Nanobody design against an EthD domain-containing protein

The target is a bacterial EthD domain-containing protein: MFTMMTVIRKKPEITTEDFRRFMEFDYGPTYVGLPETREYIQHYLSDVMTDGAELPIDAIVKISFDSKEEMMKALQADSYKKAAKMREEFMRETSVGIHSAVVDKTLRLV

The starting nanobody, numbered sequentially along the chain rather than by an antibody scheme, is: QVQLVESGGGLVQVGGSLRLSCVVSGSVDSLLIMGWYRQAPGKRREMVADIFLTGSTFYAGSVKGRFTISRDNAKKTSYLQMNNVKPEDTGVYYCRLTSRGVYWGQGTQVTVSS

A model of the two together, with the target as the first chain:
Amino acid sequence: MFTMMTVIRKKPEITTEDFRRFMEFDYGPTYVGLPETREYIQHYLSDVMTDGAELPIDAIVKISFDSKEEMMKALQADSYKKAAKMREEFMRETSVGIHSAVVDKTLRLV
Amino acid sequence: QVQLVESGGGLVQVGGSLRLSCVVSGSVDSLLIMGWYRQAPGKRREMVADIFLTGSTFYAGSVKGRFTISRDNAKKTSYLQMNNVKPEDTGVYYCRLTSRGVYWGQGTQVTVSS
């Protein structure tokens, strides 16, 4: 199983309500519709105990594939290209707000 | 209640042009993404073009360079300019809106004849 987590910050001109509608109705389907997708979870976030944090995180997304090779195949799909355009329209630039990482290990301690 | 009404469909000769319109009526709080999809007989409905709130666009590869989507936010209307049409462009064209939810029009038939 090849799993990635992505931290997402919306553009400031987009309201939280509009961002969440976009995420559910337009962005999510581009990934759920990929035949390679095994798991796709969106977490919508609100700040609770922020002490000098830079920009609030608006969502964390988890996506899983059978392998890195299957993920690379999925990146060639037209729906992924549409998702990339949607990131440009609704999300802050990757250099300032979007961070994607591979999940190397998951531990359940309770 | 939100309604989307397409117009401008009909018969067009190969290489010709048509302009489709979609008017949004009813109470909406936002026009996040306006789009056009199409369905040919026996095929799945496919995306043709989307236009975002900023005016940026995304096109299916099969129509890029021939079709142009635009929007008029004051009129709550999207347009699909179809140029240099081909037989494979034949189908029912549906407008789509992302707002409080996803809304679809009833569809307008476009038939490309030789």
């Amino acid at each position: 199983m090849f799993t990635m987590m992505t931290v997402i910050r919306k553009k400031p001109e987009i309201t939280t309500e509009d961002f969440r509608r976009f995420m559910e109705f337009d962005y999510g389907p581009t990934y759920v519709g990929l035949p390679e997708t095994r798991e796709y979870i969106q977490h919508y976030l609100s700040d609770v105990m922020t002490d000098g944090a830079e920009l609030p995180i608006d969502a964390i997304v988890k996506i899983s594939f059978d392998s890195k090779e299957e993920m690379m195949k999925a990146l060639q799909a037209d729906s992924y290209k549409k998702a990339a355009k949607m990131r440009e329209e609704f999300m802050r630039e990757t250099s300032v707000g979007i961070h994607s990482a591979v999940v190397d290990k998951t531990l359940r301690l309770v | 209640q939100v309604q989307l009404v397409e117009s401008g469909g009909g018969l067009v000769q190969v290489g010709g042009s048509l302009r489709l319109s979609c008017v949004v009526s009813g109470s909406v709080d936002s026009l996040l993404i306006m789009g056009w999809y199409r369905q040919a007989p026996g095929k799945r409905r496919e995306m043709v073009a989307d236009i975002f709130l900023t005016g940026s666009t995304f096109y299916a590869g099969s129509v890029k360079g021939r079709f142009t989507i635009s929007r008029d936010n004051a009129k709550k209307t999207s347009y699909l300019q179809m140029n240099n049409v081909k037989p494979e462009d034949t189908g029912v064209y549906y407008c789509r809106l992302t707002s409080r939810g996803v809304y679809w029009g009833q569809g307008t038939q476009v038939t490309v004849s030789s």

All structures and binding outcomes here are predictions, with no experimental measurements behind them.

Design 1. What is the verdict on L32Y with T98R, relative to the parent (the best design so far, here the starting nanobody)? Result: Predicted to be highly detrimental. In the parent, L32 of CDR1 rests against target D18 and F90, while T98 of CDR3 fits against target D26 and hydrogen-bonds to it. The variant cannot be placed reliably on the target. Both new side chains are larger and may crowd the interface, but either could be responsible.

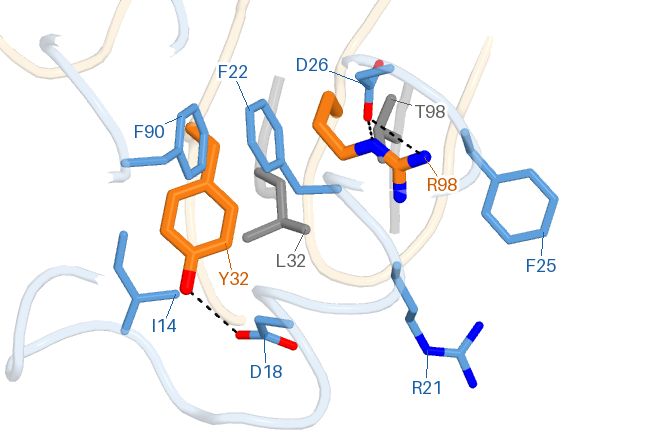
L32Y and T98R near target D18, D26 and F90, with old side chains gray, new ones orange and target residues blue. Throughout, dashed lines are the polar contacts of just the one model drawn; only those that persist from model to model count as bonds in the text.

Design 2. Is D29G with R96L expected to be an improvement or a regression in binding? Result: A large regression. The parent's D29, in CDR1, forms a salt bridge with target R21. Its R96, in CDR3, forms one with target D26 and hydrogen-bonds to the backbone of target F25. Neither glycine nor leucine can pair charges, which may be why no dependable binding pose emerges.

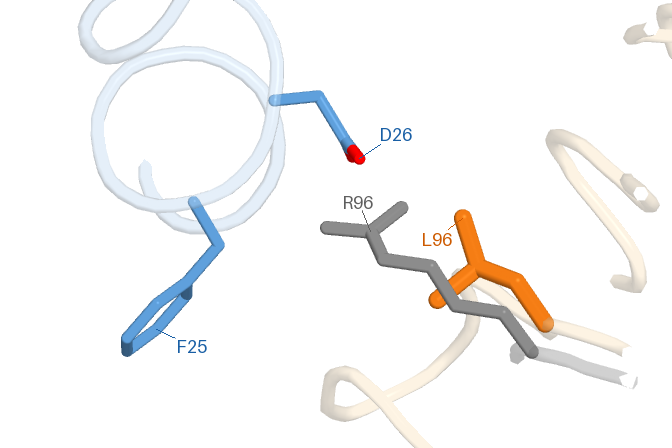
R96L beside target F25 and D26.

Design 3. Rank D29F with S99I against the parent: which is predicted to bind more strongly? Result: The parent, by far. Phenylalanine removes a binder charge that sits uncomfortably near target E17 and D18 but pairs with target R21. Isoleucine replaces a CDR3 serine that only grazes that arginine. The variant's position on the target is uncertain, and the lost salt bridge is a plausible, though not isolated, cause.

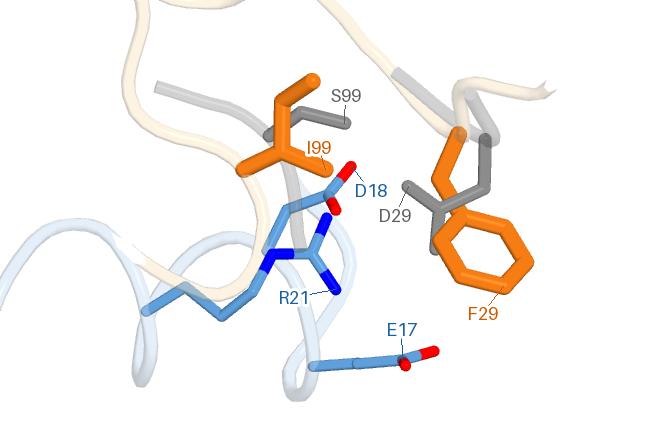
D29F and S99I near target E17, D18 and R21.

Design 4. What do S30T and G101T together mean for target engagement? Result: Probably much stronger engagement. In CDR1, T30 keeps the serine's hydrogen bond to target D18. In CDR3, T101 lies against target F25, which glycine hardly reached. Binder D29 also gains close contact with target R21. Adding a little surface while preserving polar bonds seems to suit this site, though the credit belongs to the pair. Both mutations enter the parent.

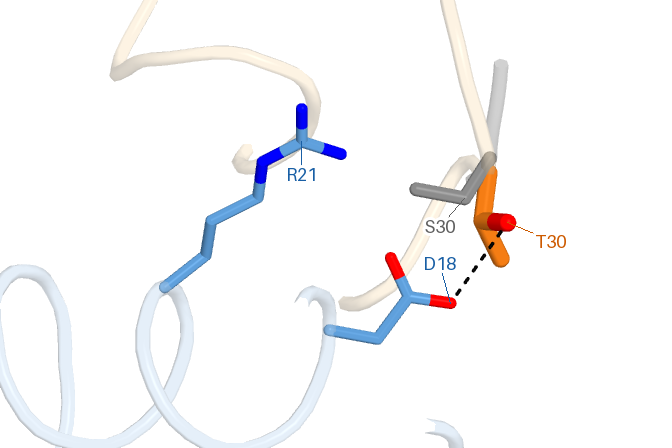
S30T beside target D18 and R21.

Design 5. If S56K and R96I were made, would you expect a stronger or weaker binder? Result: Much weaker. The parent's S56, in CDR2, hydrogen-bonds to target E89. Lysine could in principle pair with that glutamate, but the model finds no convincing complex. As in design 2, the binder loses the arginine that holds target F25 and D26, so the lysine cannot be judged separately.

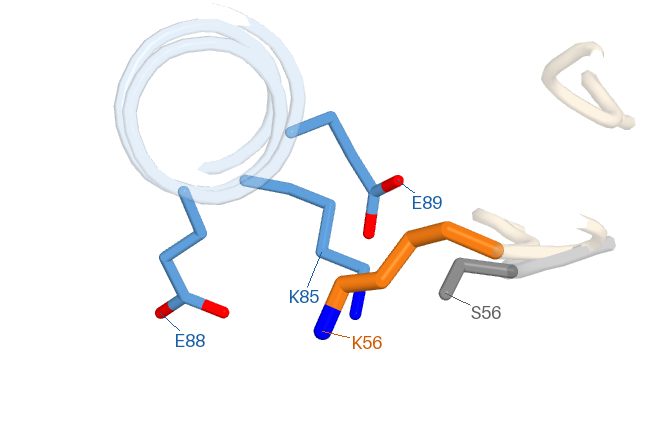
S56K near target K85, E88 and E89, with the variant laid onto the earlier design's pose.

Design 6. With L32I and R96L, is the interaction likely to be reinforced? Result: No, likely severely undermined. Binder L32 leans on target D18, and isoleucine only moves the branch point of that side chain. Leucine at binder position 96 is more drastic, since it can supply neither the salt bridge to target D26 nor the hydrogen bond to target F25. No reliable pose is found, and losing R96 is the likelier cause.

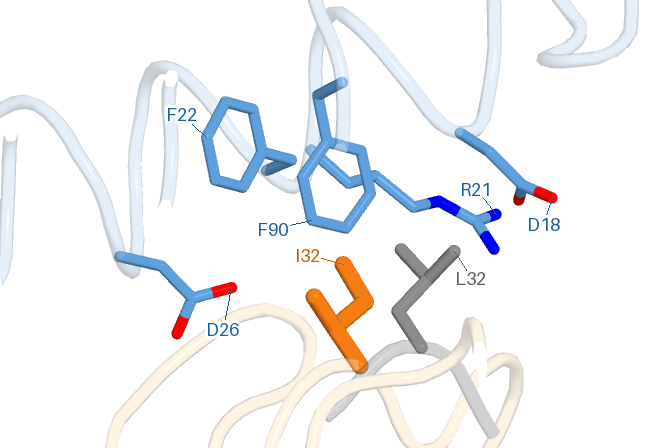
L32I among target D18, R21, F22, D26 and F90.

Design 7. What is the verdict on S56G? Result: Predicted to be beneficial. Glycine gives up the serine's hydrogen bond to target E89 and only brushes that residue, and framework Y37 of the binder loses a hydrogen bond to target K82. In exchange, binder T30 settles against target D18, binder I33 against target F22, and binder T54 against target E89. A more flexible CDR2 may let the whole face seat more closely. S56G is carried forward.

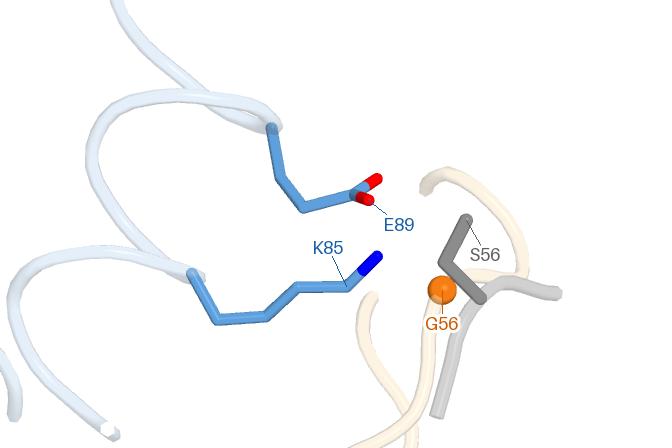
S56G beside target K85 and E89.

Design 8. Is R100K with T101L expected to improve on the parent's binding or regress from it? Result: A regression. In CDR3, K100 still lies along target R21 and avoids the close approach of like charges seen with arginine. L101, however, scarcely reaches target F25, where threonine fitted closely. That lost packing may outweigh any electrostatic relief, suggesting that shape matters more here than hydrophobicity.

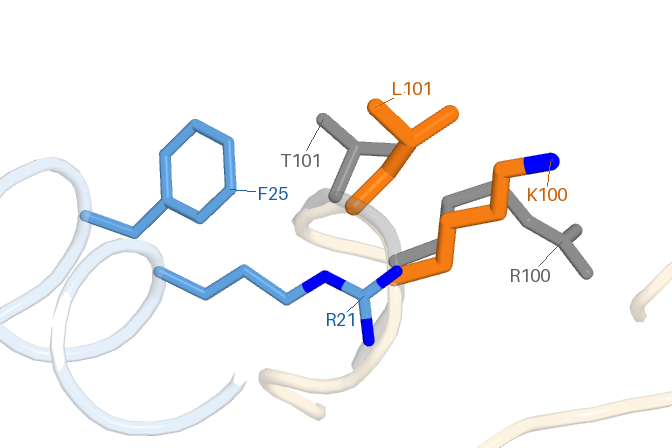
R100K and T101L beside target R21 and F25.

Design 9. Rank I33R with T54V against the parent: which should bind more strongly? Result: The parent, by a wide predicted margin. Its I33, in CDR1, nestles among target F22, D26 and F90, a largely aromatic patch that probably suits a long, charged arginine poorly. In CDR2, valine matches the shape of T54 but lacks the hydroxyl that bonds to target E89. Either change could explain why the variant has no well-defined pose.

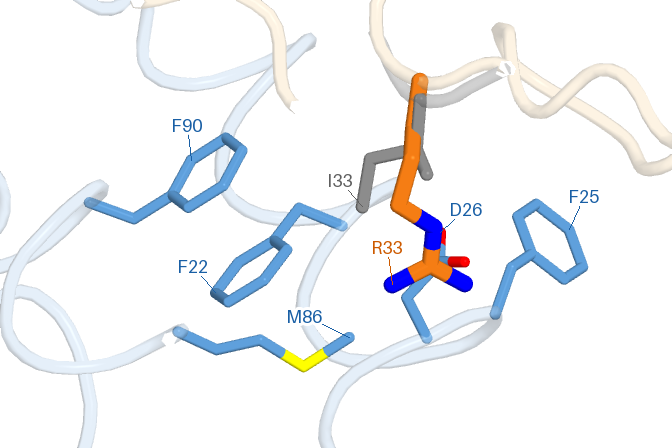
I33R among target F22, F25, D26, M86 and F90, with the variant laid onto the earlier design's pose.

Design 10. Predict the consequence of D29Y with T101P for target engagement. Result: Probably far weaker engagement. Tyrosine cannot reproduce the salt bridge from binder D29 to target R21. Proline replaces the threonine resting on target F25 and restricts the CDR3 backbone. The modelled complex is too uncertain to show new contacts or tell these effects apart.

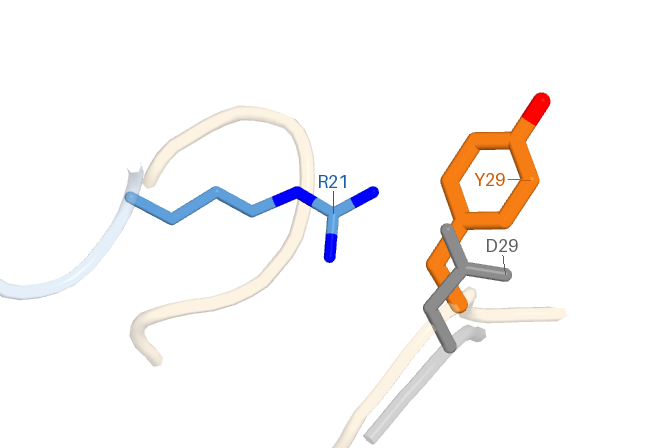
D29Y beside target R21.

Design 11. If L32F and T57D were made, would you predict a stronger or weaker binder? Result: Much weaker. Where leucine met target D18, F32 also reaches target I14, F22 and F90, and binder R100 gains a backbone hydrogen bond with target R21. In CDR2, D57 stays as distant from target K85 as threonine was. However, binder T54 loses its packing on target E89, and binder T98 and T101 lose theirs on target F25. The ring may gain local contact by shifting the other loops, though the aspartate could also contribute.

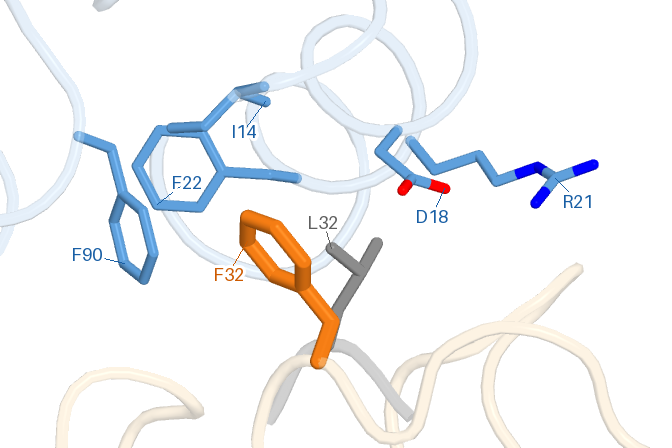
L32F among target I14, D18, R21, F22 and F90.

Design 12. With D50P and S99T, is the interaction likely to be reinforced? Result: No, likely undermined. The parent's D50, in CDR2, forms a salt bridge with target K82, whereas proline makes only glancing contact. Framework M47 of the binder now lies against that lysine, apparently without compensating. Binder T99, like serine, just skims target R21, so the missing charge pair is the more plausible explanation.

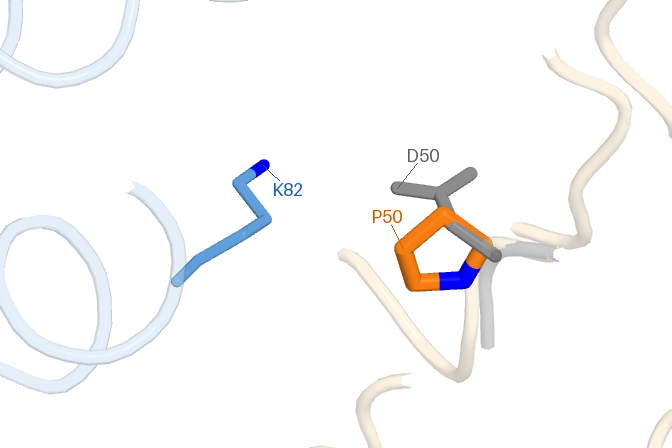
D50P beside target K82.

Design 13. What is the verdict on R96H? Result: Predicted to be highly detrimental. Histidine, shorter and mostly uncharged, makes no lasting contact with the target, so the salt bridge to target D26 and the backbone hydrogen bond to target F25 both disappear. Binder T101 also slips off target F25, although binder L32 gains contact with target F22. This single mutation isolates the importance of R96, whose loss could also account for designs 2, 5 and 6.

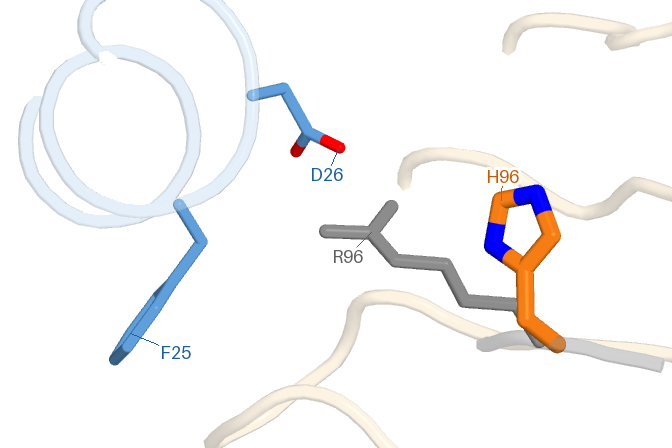
R96H beside target F25 and D26.

Design 14. For L32H with T98H, is the binding prediction an improvement or a regression? Result: A large regression. The parent's L32 contacts target D18, while its T98 fits against target F25 and D26 and hydrogen-bonds to the latter. With polar rings at both positions, no trustworthy pose is found. As in design 1, these sites may lack room, but their effects cannot be separated.

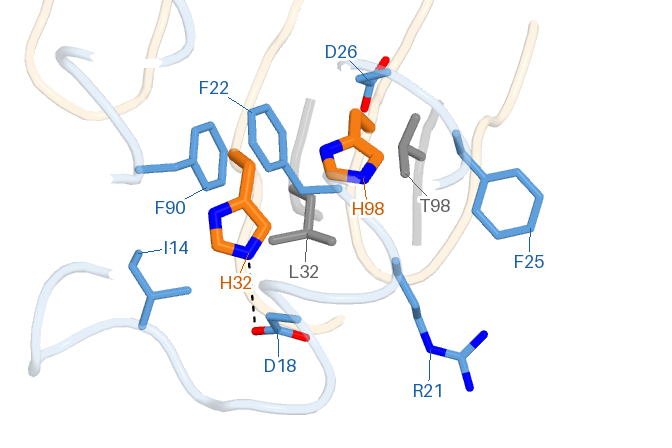
T98H and L32H near target D18, F22, F25, D26 and F90.

Design 15. Rank T98I with T101I against the parent: which is predicted to bind more strongly? Result: The parent, by a long way. Binder I98 still fits against target F25 and D26 but cannot hydrogen-bond to the aspartate, and I101 loses steady contact with target F25. Binder R96 loses its backbone hydrogen bond and sits near the like charge of target K82. Binder L32 gains target F22 as I33 loses it, and binder T54 loosens from target E89. The small, polar threonines seem to position CDR3 better than isoleucines do.

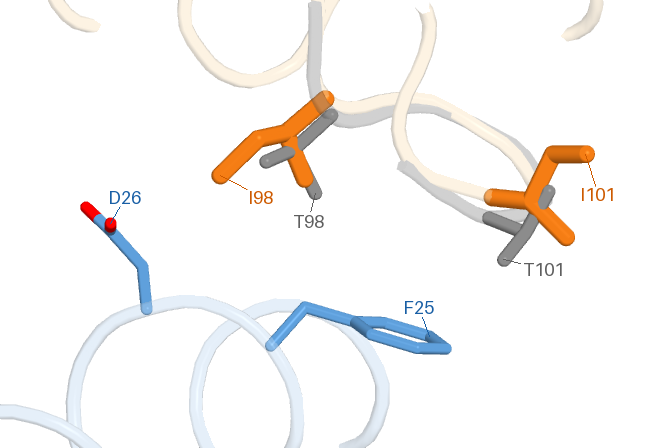
T98I and T101I beside target F25 and D26.

Design 16. Predict the consequence of L32I with L53I for target engagement. Result: Probably stronger engagement. Binder I32 keeps the contact with target D18 and adds target R21 and F90. In CDR2, I53 rests on target F90, where leucine had no consistent contact. Different branching seems to improve the fit without added bulk, though neither mutation is tested alone. This also supports R96L as the problem in design 6. Both mutations enter the parent.

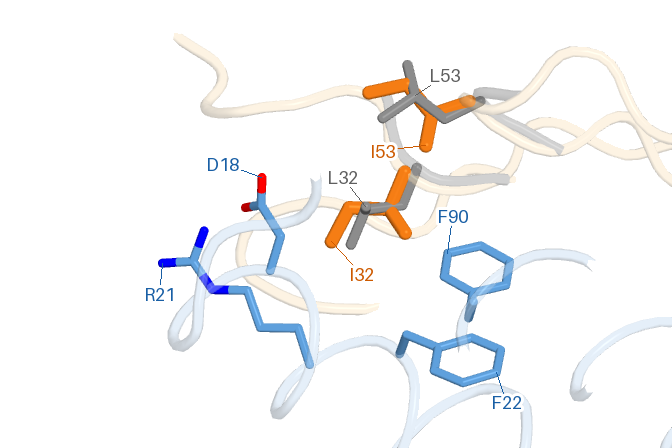
L32I and L53I among target D18, R21, F22 and F90.

Design 17. If D50E were made, would you expect a stronger or weaker binder? Result: Neither; it is predicted to be comparable. Glutamate preserves the salt bridge to target K82, but its longer side chain also approaches the like charge of target D26. The extra length brings no apparent benefit, and the parent keeps D50.

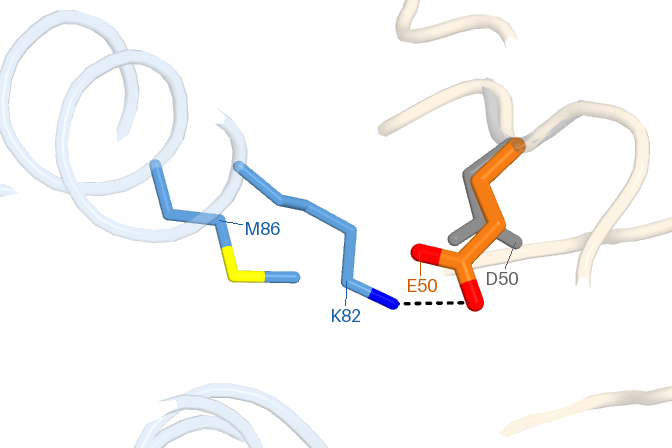
D50E beside target K82 and M86.

The best design overall is design 16, which carries S30T, L32I, L53I, S56G and G101T. Its modelled interface is confident, and it is predicted to bind far better than the starting nanobody.

Its sequence is: QVQLVESGGGLVQVGGSLRLSCVVSGSVDTLIIMGWYRQAPGKRREMVADIFITGGTFYAGSVKGRFTISRDNAKKTSYLQMNNVKPEDTGVYYCRLTSRTVYWGQGTQVTVSS

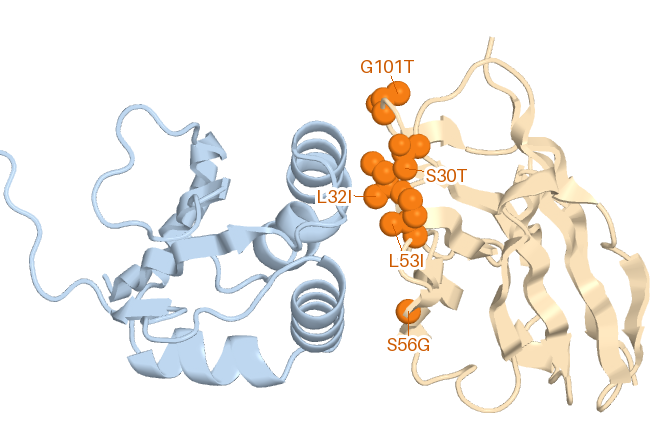
The whole final complex, with the target pale blue, the binder pale orange and side chains that differ from the start as orange spheres.

What does this target want from a binder? The predictions favor complementary charges across its largely helical site. The clearest case is binder R96, which engages target D26 and the backbone of target F25. They also favor an acid at binder position 50, either aspartate or glutamate, for target K82. Keeping binder D29 opposite target R21 looks prudent, although it is only ever replaced alongside another mutation.

Between the charges, the predictions favor compact, branched side chains. Binder I32, I33 and I53 gather around target F90, with I33 also reaching target F22. Binder T30, T54 and T98 combine packing with hydrogen bonds to target D18, E89 and D26, respectively, while binder T101 and V102 cover target F25. Glycine is preferred to serine at binder position 56. Binder F52 and F58, never varied, lie along the target helix from K81 to F90.

The predictions argue against replacing R96 and, less directly because the mutations come in pairs, against removing the binder's acids, placing rings at position 32, putting arginine at 33 or enlarging the threonines at 98 and 101. New contacts appear most useful when the rest of the interface stays seated.